# Substitutions in a minibinder against a Thiothrix FHA domain

The target is an FHA domain-containing protein from Thiothrix.

Target sequence: MAQLIISLNKQIIKKLTLSEASYLIGRSNHCDIVLNERTVSAEHAHLVSVGDECFLEDLHSTNGVYVNHIARQKHLLVDKDSVRIGKYELLFQNSSPQ

Starting binder: MRRARRLRDIAQMRRDFRRLQRALRGGRTDEALEYIERFERFAQSTDSIVAFDGRPYAFVGRRYLARELARQQ

Computed backbone of the complex, before any changes:
Amino acid sequence: MAQLIISLNKQIIKKLTLSEASYLIGRSNHCDIVLNERTVSAEHAHLVSVGDECFLEDLHSTNGVYVNHIARQKHLLVDKDSVRIGKYELLFQNSSPQ
Amino acid sequence: MRRARRLRDIAQMRRDFRRLQRALRGGRTDEALEYIERFERFAQSTDSIVAFDGRPYAFVGRRYLARELARQQ
């Protein structure tokens, strides 16, 4: 079961188990993952479970989405990918025993 | 509400994607393509970039179809 470990200023602020099919990530309080900080677009990124993949998409955000320091419009996440959205780091973990 | 409709659409697409995967495991690439085209039509009919649509399902589906077509050759 996949998890996101969300950090700000190198401190973990939230751990989230990805149990839903879809997550909207952004500054807006209507998002599924709310990153309330000025460097994050209101609706910044979309995270979708598709088959065996976890699809991450930049929703034309102002500051972009970076995976392992590289800007990505679309990316299929793998274990230990580090996603940067604004000042936040989101570490993707798929450490399920099976 | 928008959340309730979004969740229903996601559930339907997840069901269709499982059927796409089943078709590919059976080598039925024409059937898998029908599901992909369904995802693409849904993506085209959605007018909000923040509303979830069929784009992720079409994208991954086409990658899986391409892999199966290559295996069959």

Every structure here is modelled, and every verdict on binding is a prediction drawn from a computed interface, not a measurement.

## Trial 1: R55Q and F59Q

What happens when two residues in the binder's helix 3 become glutamine?

Result: Predicted affinity decreases. R55 forms a salt bridge with target E57, and F59 rests against target F55 and K74. Glutamine offers neither charge nor ring, and the model cannot place this variant reliably. Either substitution could be responsible.

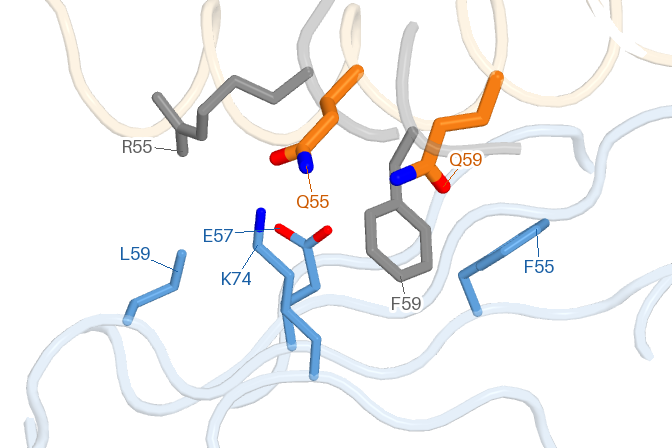
R55Q and F59Q near target F55, E57, L59 and K74, with old side chains gray, new ones orange and target residues blue. The close-ups each come from a single predicted structure, whose polar contacts are dashed; the discussion ignores those that don't recur across predictions.

## Trial 2: Y64F

Does the hydroxyl of binder Y64, in helix 3, matter?

Result: Removing it is expected to hurt badly. The tyrosine lies against target E53 and hydrogen-bonds to it. Phenylalanine cannot make that bond, which may be why no dependable pose emerges.

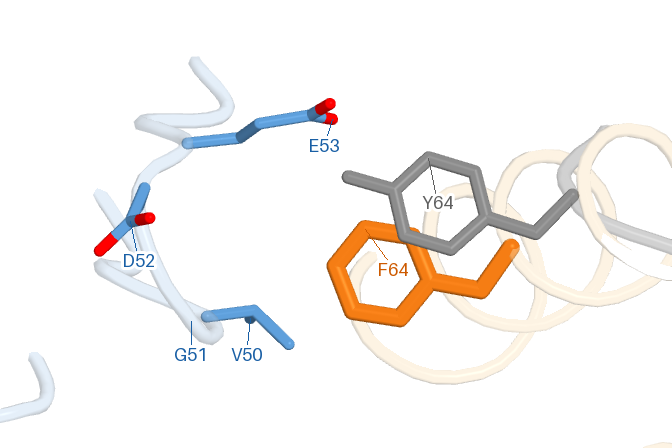
Y64F beside target V50, G51, D52 and E53.

## Trial 3: F59R

How does arginine fare at binder position 59?

Result: The variant is less likely to bind, by the model. Its pose is uncertain, but a positive charge plausibly suits the greasy target F55 and positive K74 less well than a phenyl ring does.

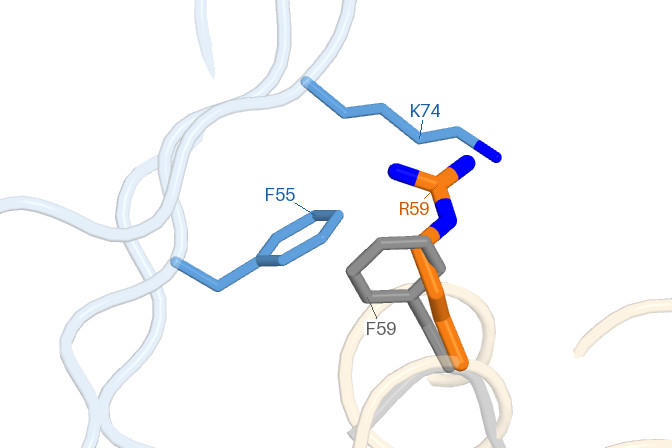
F59R laid onto the earlier design's pose, with target F55 and K74.

## Trial 4: R6K

Can lysine stand in for arginine in the binder's helix 1?

Result: Predicted affinity is about the same. K6 keeps the salt bridge to target D32 but drops the hydrogen bond to target S22, suggesting that this bond adds little. The starting design remains the running best.

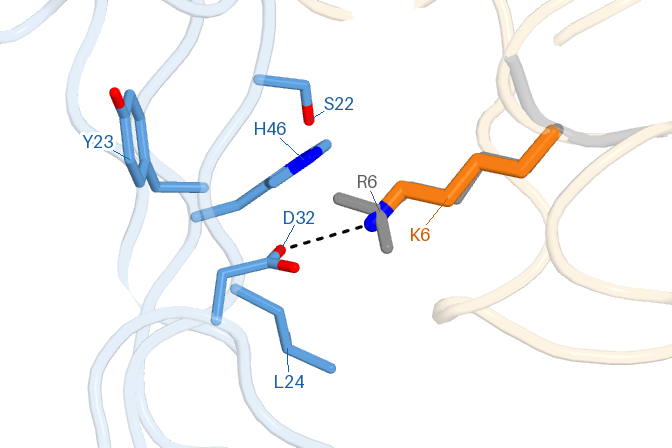
R6K with target S22, Y23, L24, D32 and H46.

## Trial 5: R14F

What does an aromatic ring do at position 14 of helix 1?

Result: It is predicted to impair binding severely. Binder R14 leans on target A21, while the phenylalanine variant has no trustworthy pose. A rigid ring may fit less easily than a flexible, polar side chain.

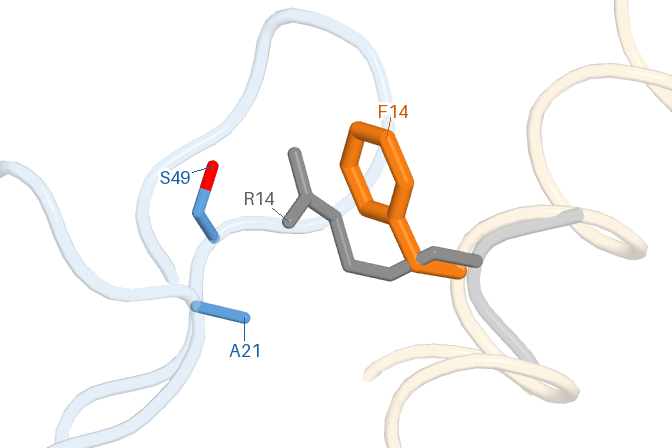
R14F overlaid on the earlier design's pose, near target A21 and S49.

## Trial 6: P56A

What follows from exchanging the proline in helix 3 for alanine?

Result: Predicted affinity increases sharply, and P56A becomes the running best. Proline touches target V48 and F55, whereas alanine touches only F55, so the gain probably lies elsewhere. Alanine suits a helix better, restoring a backbone NH, and the binder settles into a shifted pose.

Binder I10 now meets target S22, I49 meets target H46, and R14 trades its contact with target A21 for a hydrogen bond to the backbone of target E20. The salt bridge from R6 to target D32 disappears, as does Y57's contact with target V48.

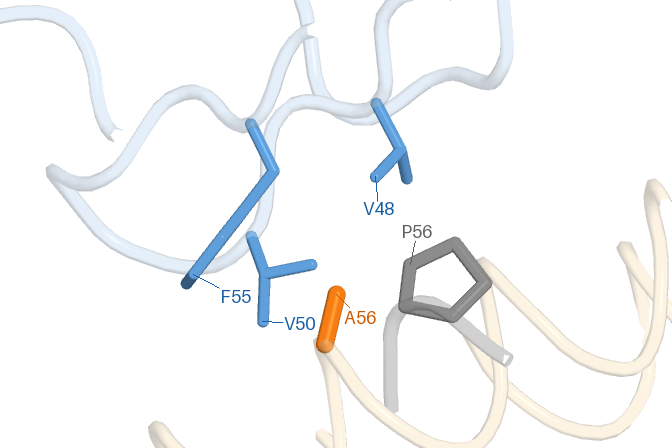
P56A facing target V48, V50 and F55.

## Trial 7: I49L

Are isoleucine and leucine interchangeable at position 49 of helix 3?

Result: The leucine variant is far inferior by the score. Binder I49 nestles against target H46 and L59, but leucine only grazes H46, and binder I10 loses target S22. The two side chains are isomers, so shape appears to matter.

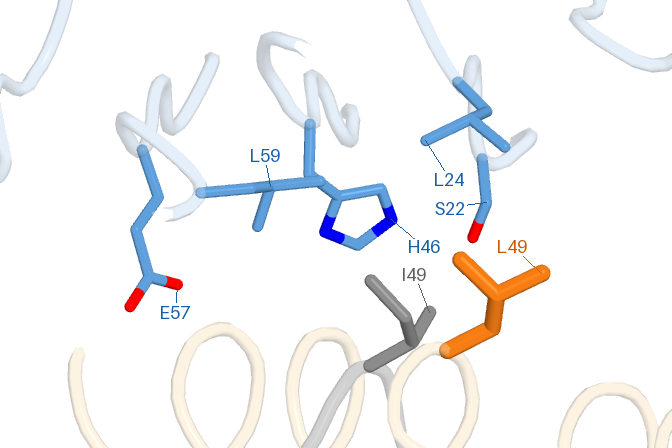
I49L among target S22, L24, H46, E57 and L59.

## Trial 8: A56L

How does leucine compare with alanine at binder position 56?

Result: The design becomes much less likely to bind, by the model. Alanine sits against target F55, and with leucine the complex has no reliable arrangement. The helix probably lies too close to the target for a bulky side chain.

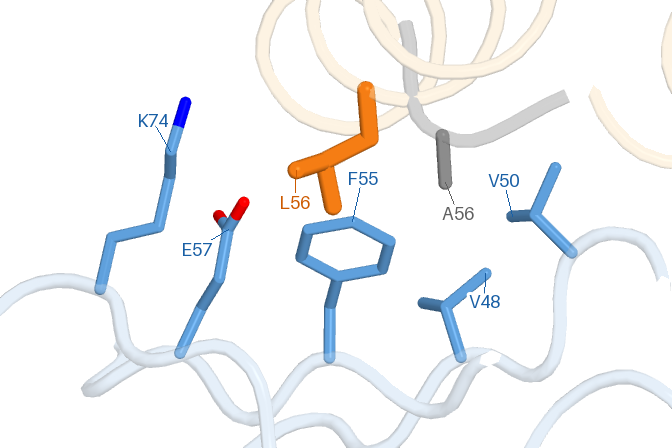
A56L with target V48, V50, F55, E57 and K74.

## Trial 9: I49Q

What about a polar side chain at binder position 49?

Result: Glutamine is expected to hurt. It only brushes target S22 and H46, giving up isoleucine's hold on H46 and L59. The pose shifts, bringing binder F52 to target L59, F59 to target L76, and R55 into a salt bridge with target E57. These gains apparently fail to compensate, as F52 leaves target V48 and F55, and I10 leaves target S22.

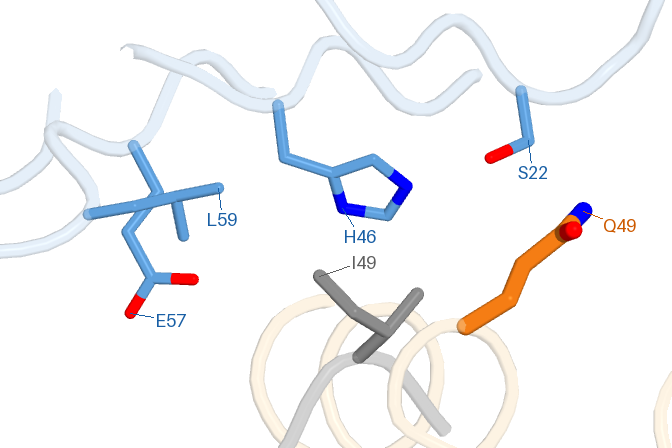
I49Q near target S22, H46, E57 and L59.

## Trial 10: I10D and F59H

How does the binder respond to aspartate in helix 1 and histidine in helix 3?

Result: Predicted affinity falls steeply. H59 still contacts target F55, but D10 merely skims target A21 and S22, where isoleucine sat against S22. Binder D53 loses its hydrogen bond to S22, and R14 swaps its bond to target E20 for contact with A21. This points toward I10D, though neither substitution is tested alone.

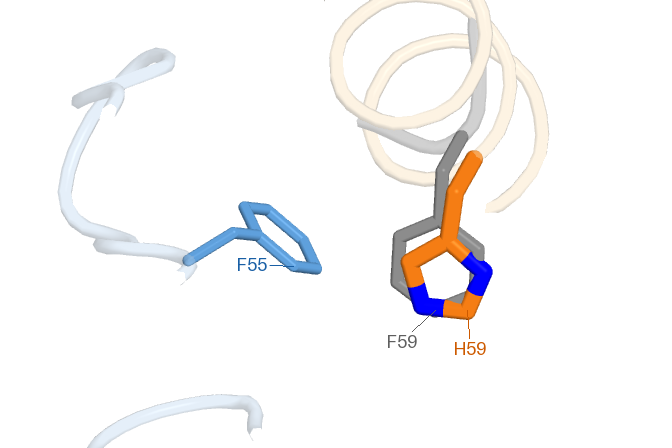
F59H beside target F55.

## Trial 11: F17M

Can methionine take the place of the ring at position 17 of helix 1?

Result: The two designs are roughly level by the score, and the running best stands. Binder F17 covers target V50 and G51, while methionine only lightly touches target E20 and V50. Binder F52 picks up target L56, which might offset the loss.

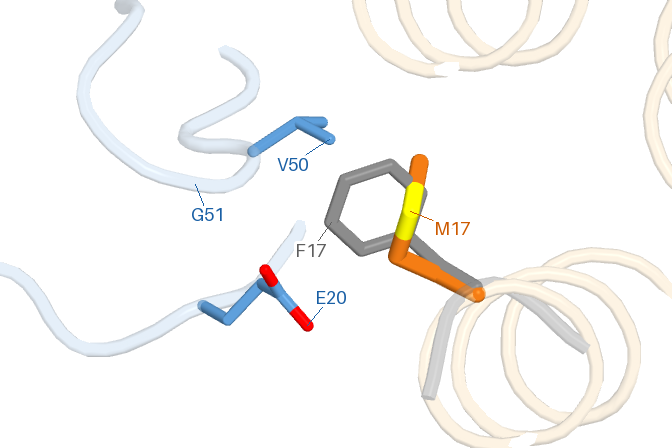
F17M with target E20, V50 and G51.

## Trial 12: D53I and Y57L

What happens when two polar groups in helix 3 give way to hydrocarbon?

Result: The pair is predicted to impair binding greatly. Binder D53 hydrogen-bonds to target S22 and H46 and rests on V48. Isoleucine touches S22 and V48 but cannot form those bonds, a plausible cause, since L57 keeps tyrosine's contact with target V50. The pose also shifts: binder I10, R14 and F17 lose target S22, E20 and G51 respectively, while F17 and Y64 reach target E53 and A56 reaches V48.

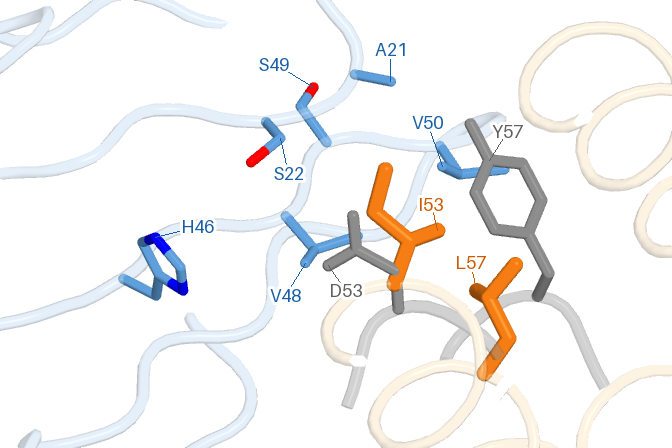
D53I and Y57L with target A21, S22, H46, V48, S49 and V50.

## Trial 13: F52V and F59Y

What comes of shrinking one helix 3 phenylalanine and adding a hydroxyl to the other?

Result: This variant is far less likely to bind, by the model. Binder F52 spans target H46, V48, F55, E57 and K74, while valine reaches only H46 and E57. Y59 stays on target F55, binder R55 bridges to target E57, and A56 gains V48. Lost coverage at 52 is the likelier culprit, though the effects are not separated.

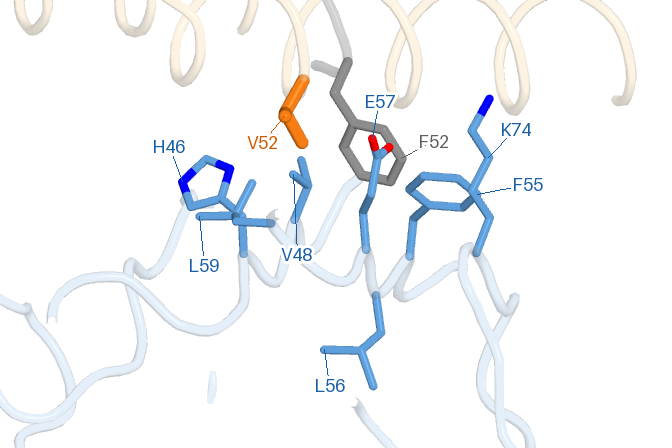
F52V with target H46, V48, F55, L56, E57, L59 and K74.

## Trial 14: F52K and Y57M

Can flexible side chains replace two rings in the binder's helix 3?

Result: The combination is expected to hurt considerably. Y57 normally lies on target V50, and F52 covers a patch including the nonpolar V48 and F55, an awkward home for lysine's charge. The model finds no convincing pose, and either change could contribute.

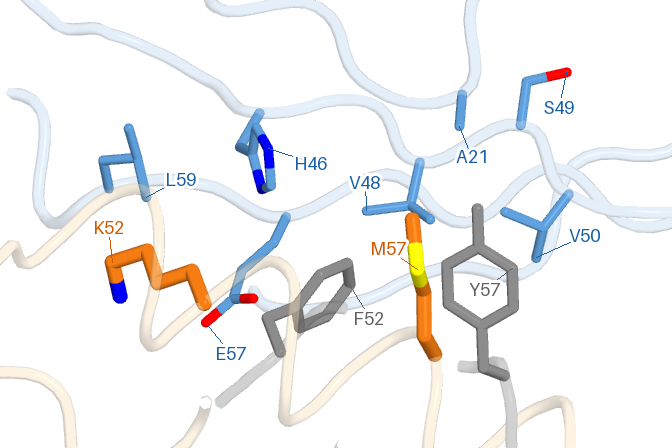
F52K and Y57M with target A21, H46, V48, S49, V50, E57 and L59.

## Trial 15: R14Y and A56M

How do tyrosine at binder position 14 and methionine at 56 fare together?

Result: Predicted affinity drops markedly. Y14 rests on target A21 without arginine's hydrogen bond to the E20 backbone. M56 touches target V48 as well as F55, but binder V60 loses target E53. Both changes echo earlier setbacks, with a ring at 14 and bulk at 56, so neither can be singled out.

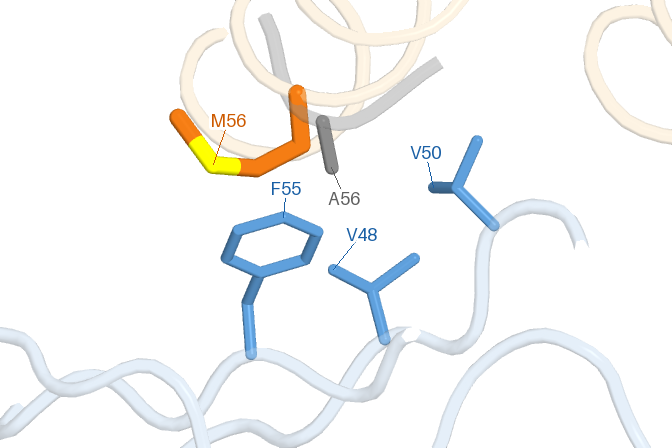
A56M against target V48, V50 and F55.

## Trial 16: F59V

What does a small, branched side chain do at binder position 59?

Result: Valine is predicted to improve binding, and F59V joins P56A in the running best. Both old and new side chains contact target F55, so the contacts do not explain the gain. A compact nonpolar group may simply fit more comfortably.

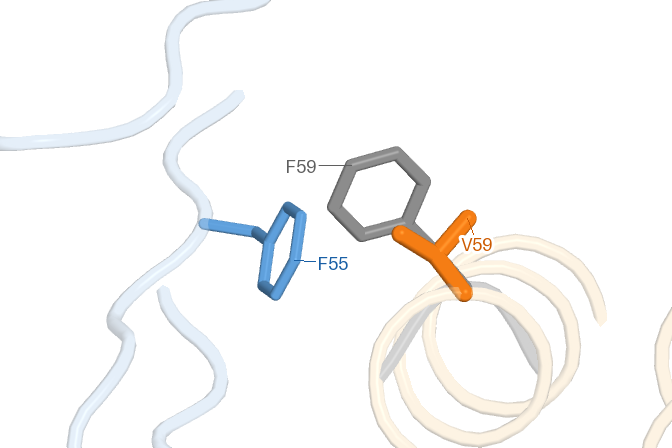
F59V next to target F55.

## Trial 17: R19E and D53N

What is the effect of reversing a charge in helix 1 and neutralizing one in helix 3?

Result: The variant is superior by the score, and both substitutions enter the running best. Binder position 19 has no lasting target contact before or after. N53 preserves aspartate's hydrogen bonds to target S22 and H46 and its contact with V48, which binder A56 now also touches. A neutral amide may sit more easily beside that valine, but R19E could also contribute indirectly.

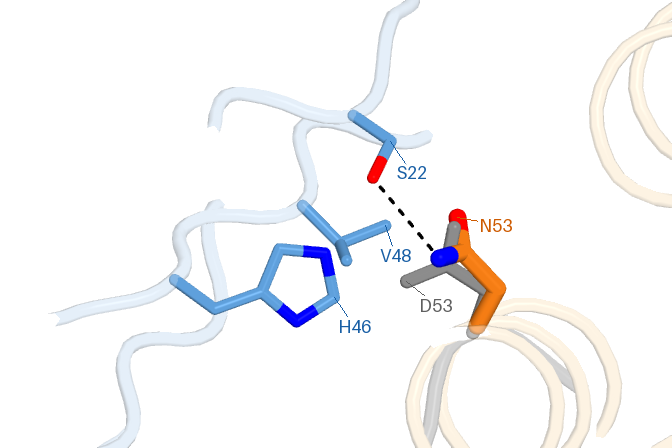
D53N with target S22, H46 and V48.

## The final design

The best design overall carries R19E, D53N, P56A and F59V. It is far more likely to bind than the start, by the model, and its interface is predicted with confidence.

Final binder: MRRARRLRDIAQMRRDFRELQRALRGGRTDEALEYIERFERFAQSTDSIVAFNGRAYAVVGRRYLARELARQQ

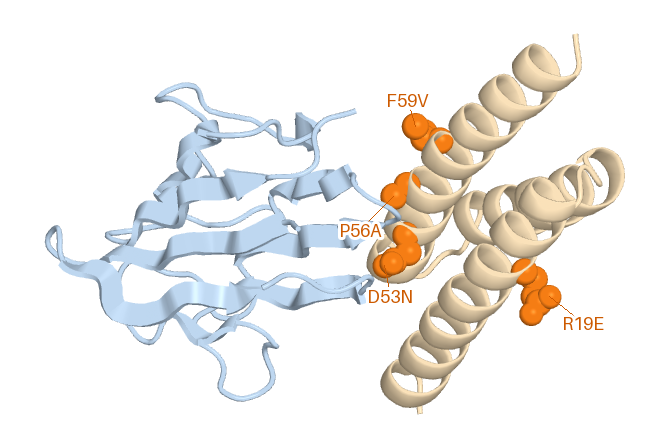
The final complex, with the target pale blue, the binder pale orange and side chains that differ from the start as orange spheres.

## What this target wants from a binder

The predictions favor a helix lying close against the target's strands, over H46, V48, V50 and F55. On binder helix 3, they favor isoleucine at 49, a broad aromatic ring at 52, a hydrogen-bonding residue such as asparagine at 53, alanine at 56 and a compact nonpolar residue at 59. Y57 and V60 cover target V50, and R63 forms a salt bridge with target E53. Y64's hydroxyl appears important in the starting pose, although its bond to E53 is absent from the final one.

On helix 1, the model favors keeping I10 against target S22 and R14 bonded to the backbone of target E20, while position 17 accepts phenylalanine or methionine.

The predictions argue against proline or bulk at binder position 56, leucine or glutamine at 49, arginine at 59 and a ring at 14. With less certainty, because the evidence comes from paired substitutions, they also disfavor aspartate at 10, valine or lysine at 52, and a purely nonpolar side chain at 53.